# Designing a nanobody against a DUF2442 protein

The target is a DUF2442 domain-containing protein from Spirochaetia: MIQVIQVLPQDNYDVVIYFNNGVIKKYNVGHLVGKGVFKVLEDKKFYRENCTVLNHTLAWTLDGSYDPEHCIDLDPLVLYQEGVVIQDPLEVRA

The starting nanobody, numbered sequentially along its chain: QVQLVESGGGLVQAEGSLRLSCLVSGDVRRLQLAGWYRQAPGKQREFVARIFALGFPVYADSVRGRFTISKDNSKKTLYLQMGSLQPEDTAVYYCRLVGYYNYWGQGTQVTVSS

Computed backbone of the complex, before any changes:
């Protein structure tokens, strides 16, 4: 079962995603910004500060409670299938 | 403003144990990706251990089985339990918090005598 274990939001709505099988991918959420429930991501502070792992996937806590029922979350299979494999950014020089 | 303050370093005999703490203060709601690095004199800073948001640890080969990383979100504190210490573990140990921004502590000296 593919699960997300860590997320790192970056500039330009790129998100680095660590999966439980050791694969690391980058996924851009910019195409979702401003649509439906993702409208809140237009607020860059919200995007950066509320980004976390809930429900075993990339999520944003809506109220800062980290309640898995009060968040925006993405399908981890979509993240895995559509994300681009990268090397661990903590191991790569800038 | 976010600050990371390490404590728990010192002088210890070989085969001894130490527990390092890293207290995180400032505008951080909870610890997600955090870790420990170390730098011995004349060497580059090297990775020691990290812990992911869900609590999965990763260790450098040189410390696996001897060191244990953990965190306590209620106290905003990262820990490194160091056992079976050897002289080659002598270094300044730094904690790191990784997110949109990266933060480093100022370091704590660990010295292991033979």
């Amino acid at each position: 079962m593919i699960q997300v274990i860590q997320v790192l939001p970056q500039d330009n709505y790129d998100v680095v995603i660590y999966f439980n099988n050791g694969v690391i991918k980058k996924y851009n959420v910019g195409h979702l910004v401003g649509k439906g429930v993702f409208k809140v991501l237009e607020d860059k502070k919200f995007y950066r500060e509320n980004c976390t792992v809930l429900n075993h996937t990339l999520a944003w806590t809506l109220d800062g409670s980290y309640d898995p029922e009060h968040c925006i979350d993405l399908d981890p299979l979509v993240l895995y299938q559509e994300g681009v494999v990268i090397q661990d950014p903590l191991e790569v020089r800038a | 403003q976010v600050q990371l303050v390490e404590s728990g370093g010192g002088l210890v005999q070989a085969e001894g144990s130490l527990r390092l703490s890293c207290l995180v203060s400032g505008d951080v709601r909870r610890l997600q990706l955090a870790g420990w690095y170390r730098q011995a004199p004349g060497k580059q800073r090297e990775f020691v251990a990290r812990i992911f948001a869900l609590g999965f640890p990763v260790y450098a080969d040189s410390v696996r089985g001897r060191f244990t990383i953990s965190k306590d979100n209620s106290k905003k504190t990262l820990y490194l339990q160091m056992g079976s210490l050897q002289p080659e573990d002598t270094a300044v140990y730094y904690c790191r918090l990784v997110g949109y921004y990266n933060y480093w502590g100022q370091g704590t000296q660990v010295t292991v005598s033979s």

All structures and binding effects described here are computed, not measured.

1. The first variant combines L33E in CDR1 with F52W, L54V and F56H in CDR2, and predicted affinity decreases sharply. In the starting design, our first reference, L33 rests against target Q6, L8 and L90, while the three CDR2 side chains gather around target I5. The variant yields no reliable binding pose. Adding polar groups and resizing side chains may spoil this largely nonpolar fit, but no single mutation can be blamed.

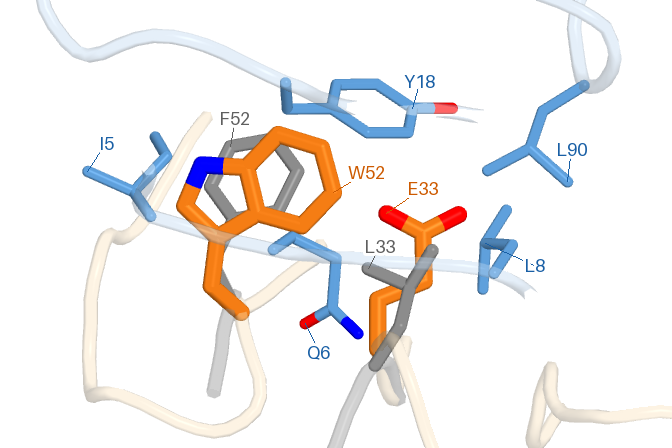
F52W and L33E, with the variant laid onto the earlier design's pose, showing old side chains in gray, new ones in orange and target I5, Q6, L8, Y18 and L90 in blue. In every panel, a dashed line is a polar contact in that particular model; the discussion ignores those that don't recur across predictions.

2. R96Q, G99D and Y100L, all in CDR3, are strongly disfavored by the calculation. R96 and G99 only graze the target, but Y100 lies against target P9, Q10, D11 and R48 and hydrogen bonds to D11. The variant cannot be placed with confidence. Losing that broad ring is one plausible cause, and the shift toward negative charge is another.

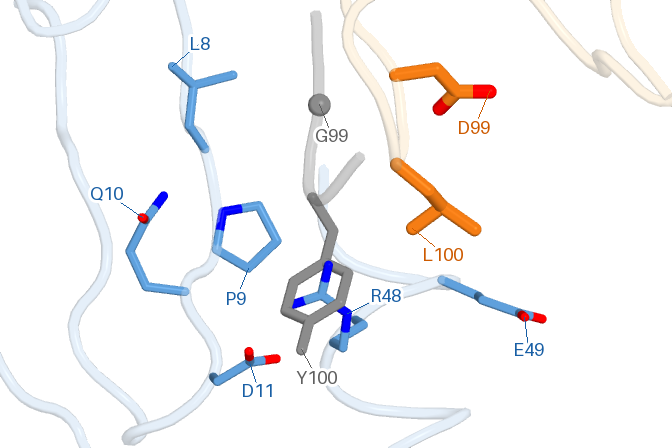
Y100L and G99D near target L8, P9, Q10, D11, R48 and E49.

3. With R30K and L33K in CDR1, R50F in CDR2 and Y100R in CDR3, the predicted effect is strongly negative. In the reference, R30 hydrogen bonds to target T52 and leans on Y66, and R50 forms a salt bridge with target D88. Phenylalanine cannot make that bridge, and positions 33 and 100 trade packing side chains for charged ones. No dependable pose emerges to separate these effects.

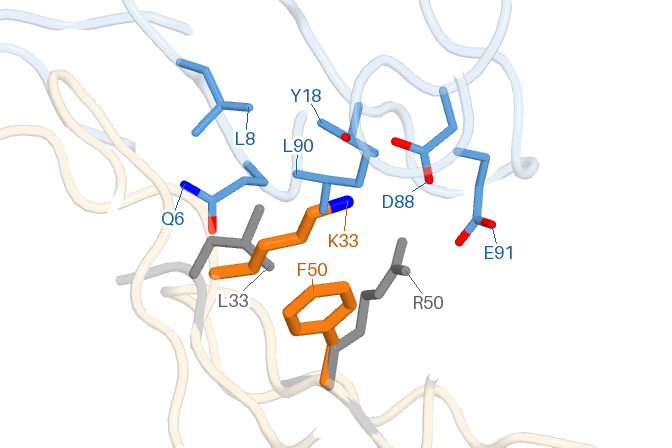
L33K and R50F near target Q6, L8, Y18, D88, L90 and E91, with the variant laid onto the earlier design's pose.

4. L33Y, L54F and the CDR3 mutation R96T give a large predicted loss. Both leucines are packed in the reference, L54 against target I5 and V53, whereas R96 just brushes target L90. Aromatic rings may be too bulky for the leucine sites, though with no trustworthy pose this remains a guess.

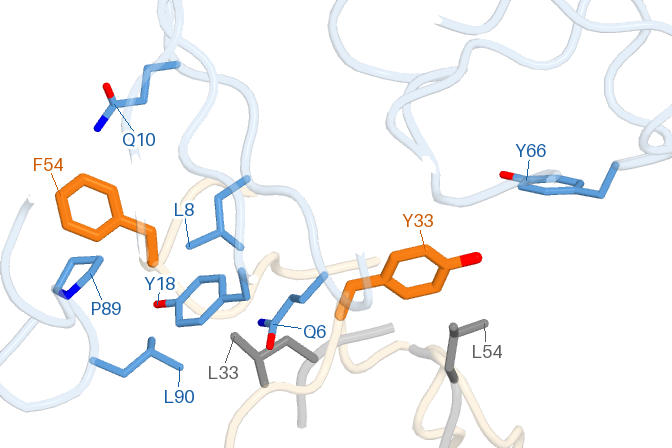
L33Y and L54F with target Q6, L8, Q10, Y18, Y66, P89 and L90.

5. D27Y in CDR1, together with L54M, V98T and Y100D, is predicted to diminish binding greatly. Replacing D27 removes a negative charge near target E49, which ought to help. However, V98T puts a hydroxyl where valine meets target L8 and L90, and Y100D gives up the aromatic ring. The calculation finds no convincing pose, and the starting design remains the reference.

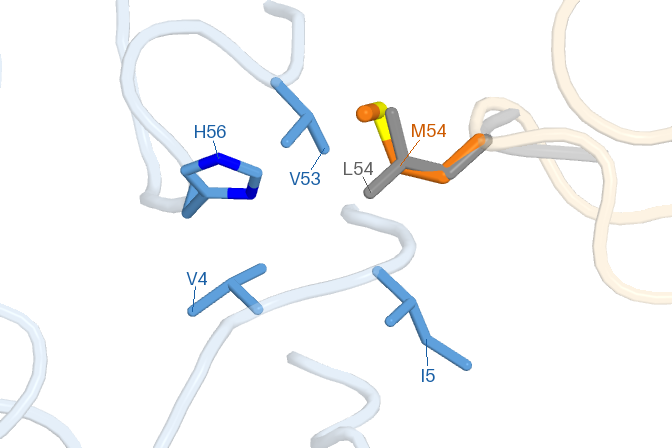
L54M beside target V4, I5, V53 and H56.

6. G99N, alone in CDR3, increases predicted affinity. Glycine only skims target L8, and asparagine makes similarly faint contact with L8 and P9. Elsewhere, binder L33 picks up target Y18 and binder R50 loses its packing on L90. These small shifts do not clearly explain the gain, although replacing glycine may steady the loop. G99N joins the reference.

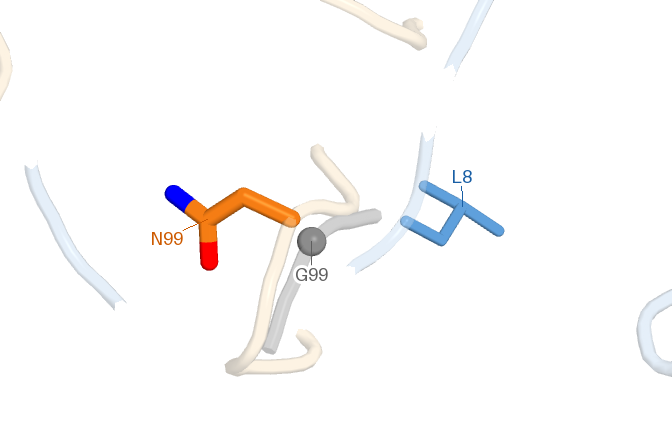
G99N next to target L8.

7. For R29L in CDR1 plus R96K and V98L in CDR3, predicted affinity falls steeply. R29 hydrogen bonds to target N50 and the backbone of E49, which a leucine side chain cannot do, and V98L adds bulk against target L8 and L90. The variant has no credible pose, so the contribution of each mutation is unresolved.

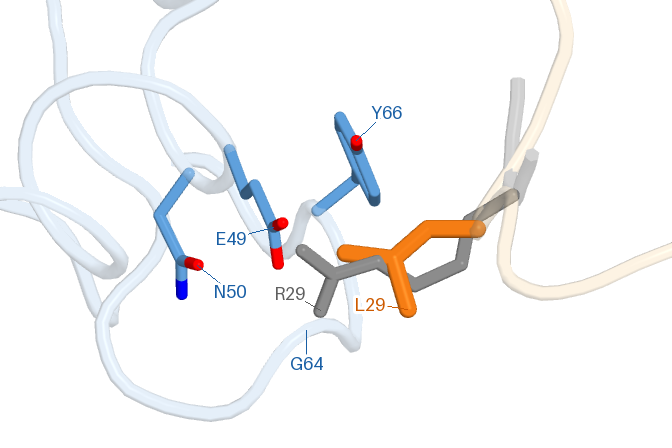
R29L with target E49, N50, G64 and Y66.

8. Y100D by itself produces a large predicted loss. The tyrosine's packing across target P9, Q10, D11 and R48 disappears, as does its hydrogen bond to D11. Aspartate makes a backbone hydrogen bond to R48 but brings its charge close to target E49, and binder L33 slips off target Y18. Lost surface and charge repulsion probably both contribute, and this mutation could account for much of the loss in variant 5.

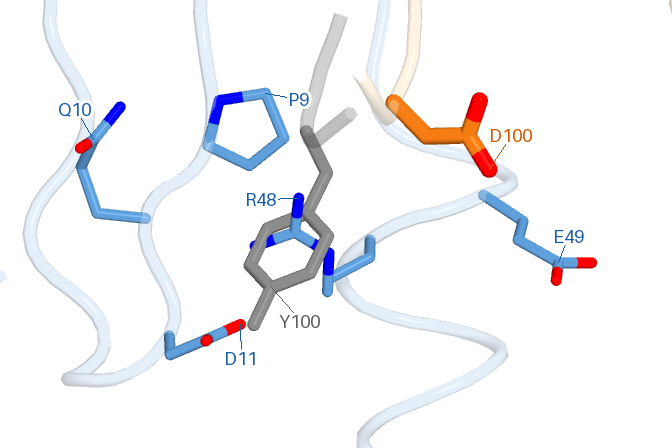
Y100D among target P9, Q10, D11, R48 and E49.

9. L31R in CDR1 is predicted to boost binding. Leucine has no stable contact here, whereas arginine packs against target Y66 and hydrogen bonds to the backbone of target V53, and its own backbone bonds to target Q6. The loop's other contacts shift too: R29 forms a salt bridge with target E49, D27 no longer sits near that like charge, and Q32 gives up its hydrogen bonds to target C51 and T52. A long side chain with a hydrogen-bonding tip seems to put an idle position to work. L31R is carried forward.

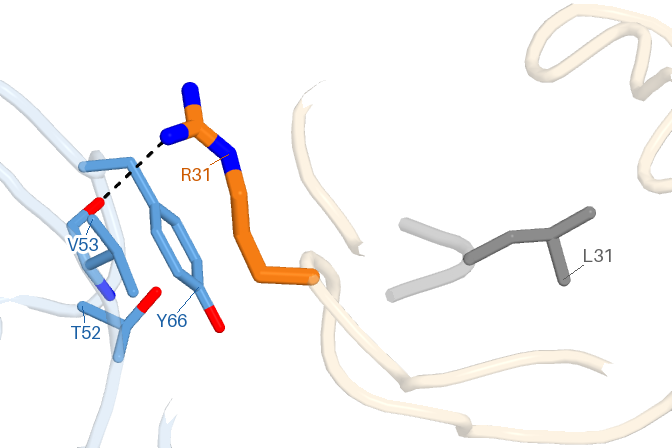
L31R with target T52, V53 and Y66, the old binder laid onto the new pose.

10. R30S and Q32A in CDR1, F56I in CDR2 and N102D in CDR3 are together favored by the calculation. Position 30 exchanges its contacts with target Y66 for a hydrogen bond to the backbone of target C51. Position 32 still only grazes target Q6, isoleucine keeps the packing on target I5, and position 102 has no steady contact either way. Binder R96 and V98 gain contacts with target L90 and L8, respectively, while R31, L33 and N99 lose some of theirs. The benefit cannot be assigned to one mutation, and all four enter the reference.

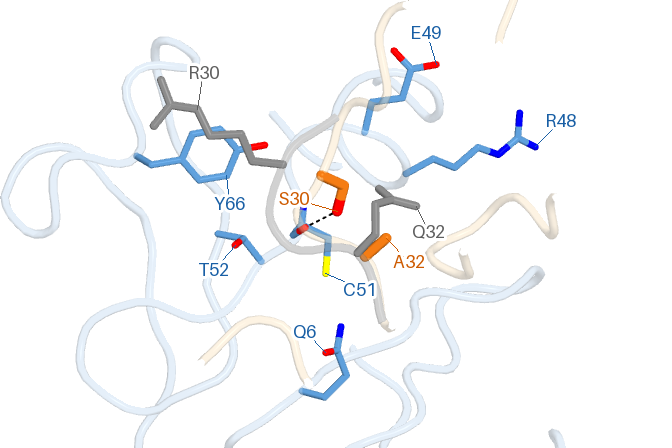
R30S and Q32A with target Q6, R48, E49, C51, T52 and Y66, the old binder laid onto the new pose.

11. I56T in CDR2 leaves predicted affinity about the same. Isoleucine packs against target I5, which the smaller, more polar threonine hardly reaches. That contact appears to count for little, perhaps because binder F52 and L54 also cover I5. The reference keeps I56.

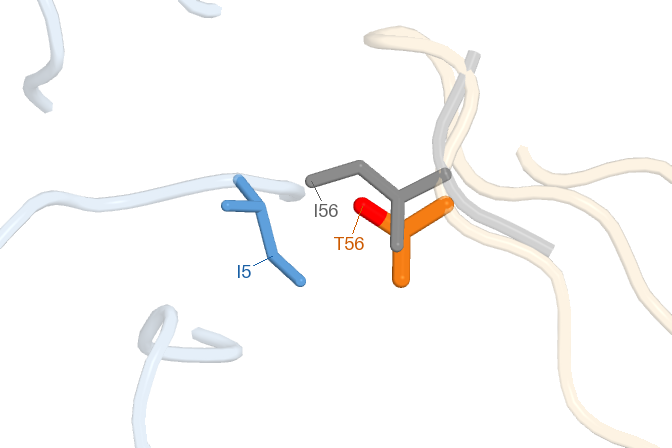
I56T beside target I5.

12. R29L, S30R and Y100F bring a predicted gain. Position 29 loses its salt bridge to target E49 and its hydrogen bond to N50, but also escapes the like charge of target K45. The restored R30 leans on target Y66, and binder R31 now engages target E49 and T52, possibly compensating for R29. F100 keeps the tyrosine's packing without its hydrogen bonds. All three are carried forward. R29L is evidently tolerated in this setting, so it need not have caused the loss in variant 7.

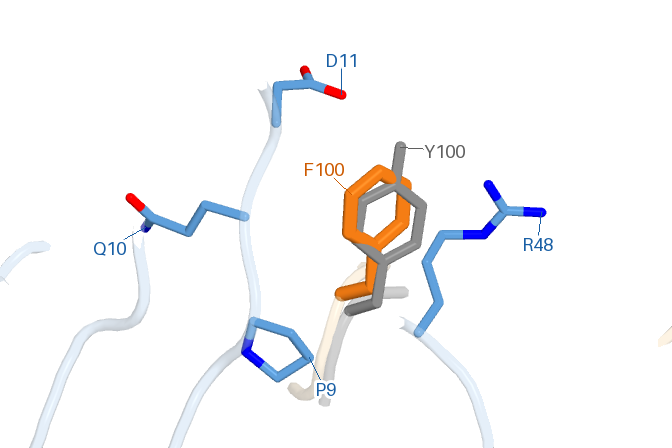
Y100F against target P9, Q10, D11 and R48.

13. The calculation heavily disfavors R31M and L33H in CDR1 combined with R50A and F52L in CDR2. These mutations remove R31's hydrogen-bonding tip and R50's salt bridge to target D88. They also alter two side chains that pack against target Q6 and Y18. No reliable pose results, plausibly because several anchors are disturbed at once.

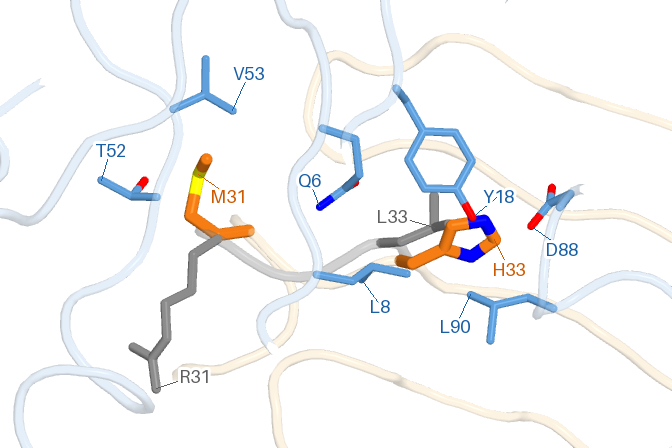
R31M and L33H with target Q6, L8, Y18, T52, V53, D88 and L90.

14. F100Y makes essentially no difference to predicted binding. The returning hydroxyl comes with hydrogen bonds to target D11 and R48, and the ring covers the same residues as before. Exposed hydrogen bonds often add little because they replace bonds to water. The tie also suggests that the gain in variant 12 comes from its CDR1 mutations. F100 stays.

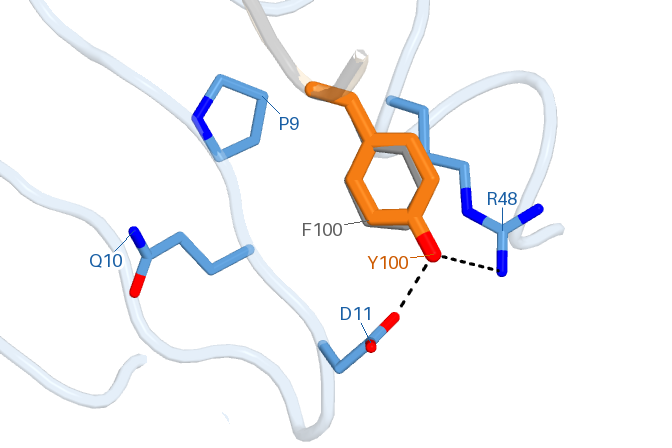
F100Y with target P9, Q10, D11 and R48.

15. The predicted effect of F100G is negative. Glycine offers only a backbone hydrogen bond to target R48, and although binder Y101 now packs against R48, the ring's contacts with target P9, Q10 and D11 are gone. Ring packing therefore looks like the main contribution of this position. The loss is milder than with aspartate, consistent with an extra penalty for negative charge, though the two references differ.

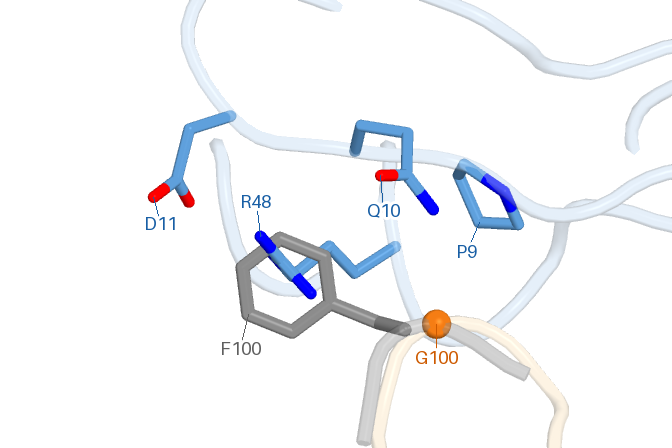
F100G with target P9, Q10, D11 and R48.

16. D27T in CDR1 is neutral in the calculation. Aspartate only brushes target Y66 and threonine has no steady contact, while binder R31 gains packing on Y66. With the earlier repulsion from target E49 already gone, there seems to be little to fix here. D27 is retained.

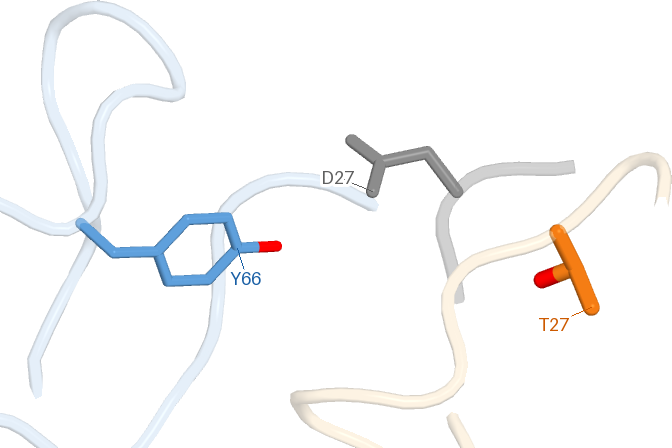
D27T near target Y66.

17. With A53V in CDR2, predicted affinity holds roughly level. The backbone hydrogen bond to target Q6 survives, valine adds packing against target Q6 and V53, and binder R31 again settles against target Y66. The site has room for a larger side chain, but the extra contacts bring no clear predicted benefit. The reference keeps A53.

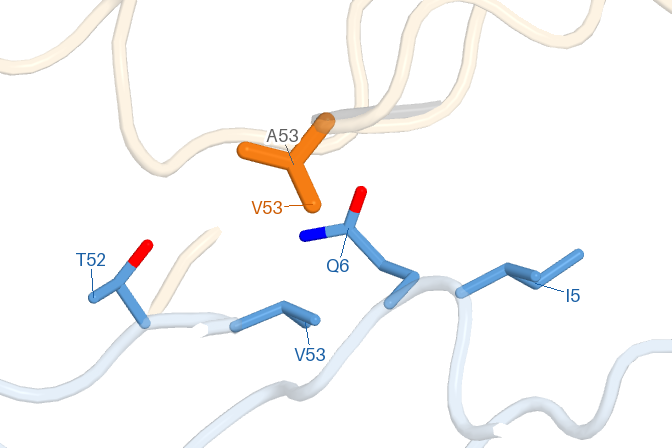
Binder mutation A53V with target I5, Q6, T52 and V53.

18. L33E on its own is predicted to diminish binding sharply. Glutamate still packs against target Q6, Y18 and L90, and even hydrogen bonds to Y18, but its charge lies close to target D88. Binder R30 also loses target Y66, and R31 lets go of target E49. One hydrogen bond probably cannot pay for partly burying a carboxylate beside another acid. This mutation may explain much of the loss in variant 1, and it is not kept.

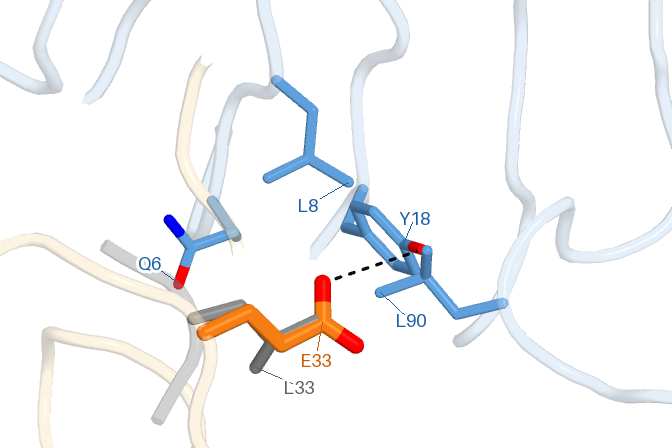
L33E among target Q6, L8, Y18 and L90.

The best design overall is variant 12, which has a confidently modelled interface and far higher predicted affinity than the start. It carries R29L, L31R, Q32A, F56I, G99N, Y100F and N102D, with position 30 back at its original arginine.

Its sequence is: QVQLVESGGGLVQAEGSLRLSCLVSGDVLRRALAGWYRQAPGKQREFVARIFALGIPVYADSVRGRFTISKDNSKKTLYLQMGSLQPEDTAVYYCRLVNFYDYWGQGTQVTVSS

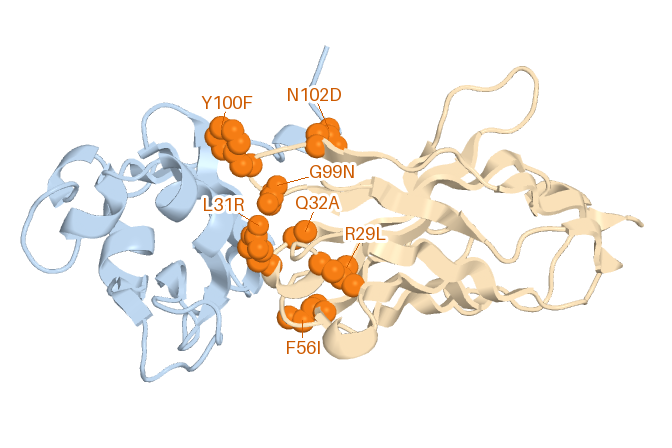
The final complex, with the target in pale blue, the binder in pale orange and the side chains that differ from the start as orange spheres.

For this target, the predictions favor a mostly nonpolar binding face with well-placed arginines. Binder position 100 wants an aromatic ring across target P9, Q10, D11 and R48, and phenylalanine and tyrosine serve about equally. Position 33 favors leucine against target Q6, Y18 and L90. Every variant that replaces it loses predicted affinity, though only glutamate is tested alone. Arginine is favored at 31, where it reaches target E49, T52 and Y66, and asparagine is preferred to glycine at 99.

Binder F52 and L54 around target I5, V98 against target L8 and L90, and the salt bridge from R50 to target D88 also carry the modelled interface. They look worth keeping, although they change only in combinations. Positions 27, 53 and 56 tolerate the modest substitutions tried singly. Above all, the predictions argue against acidic side chains at 33 and 100, near target D88 and E49, and against giving up the ring at 100.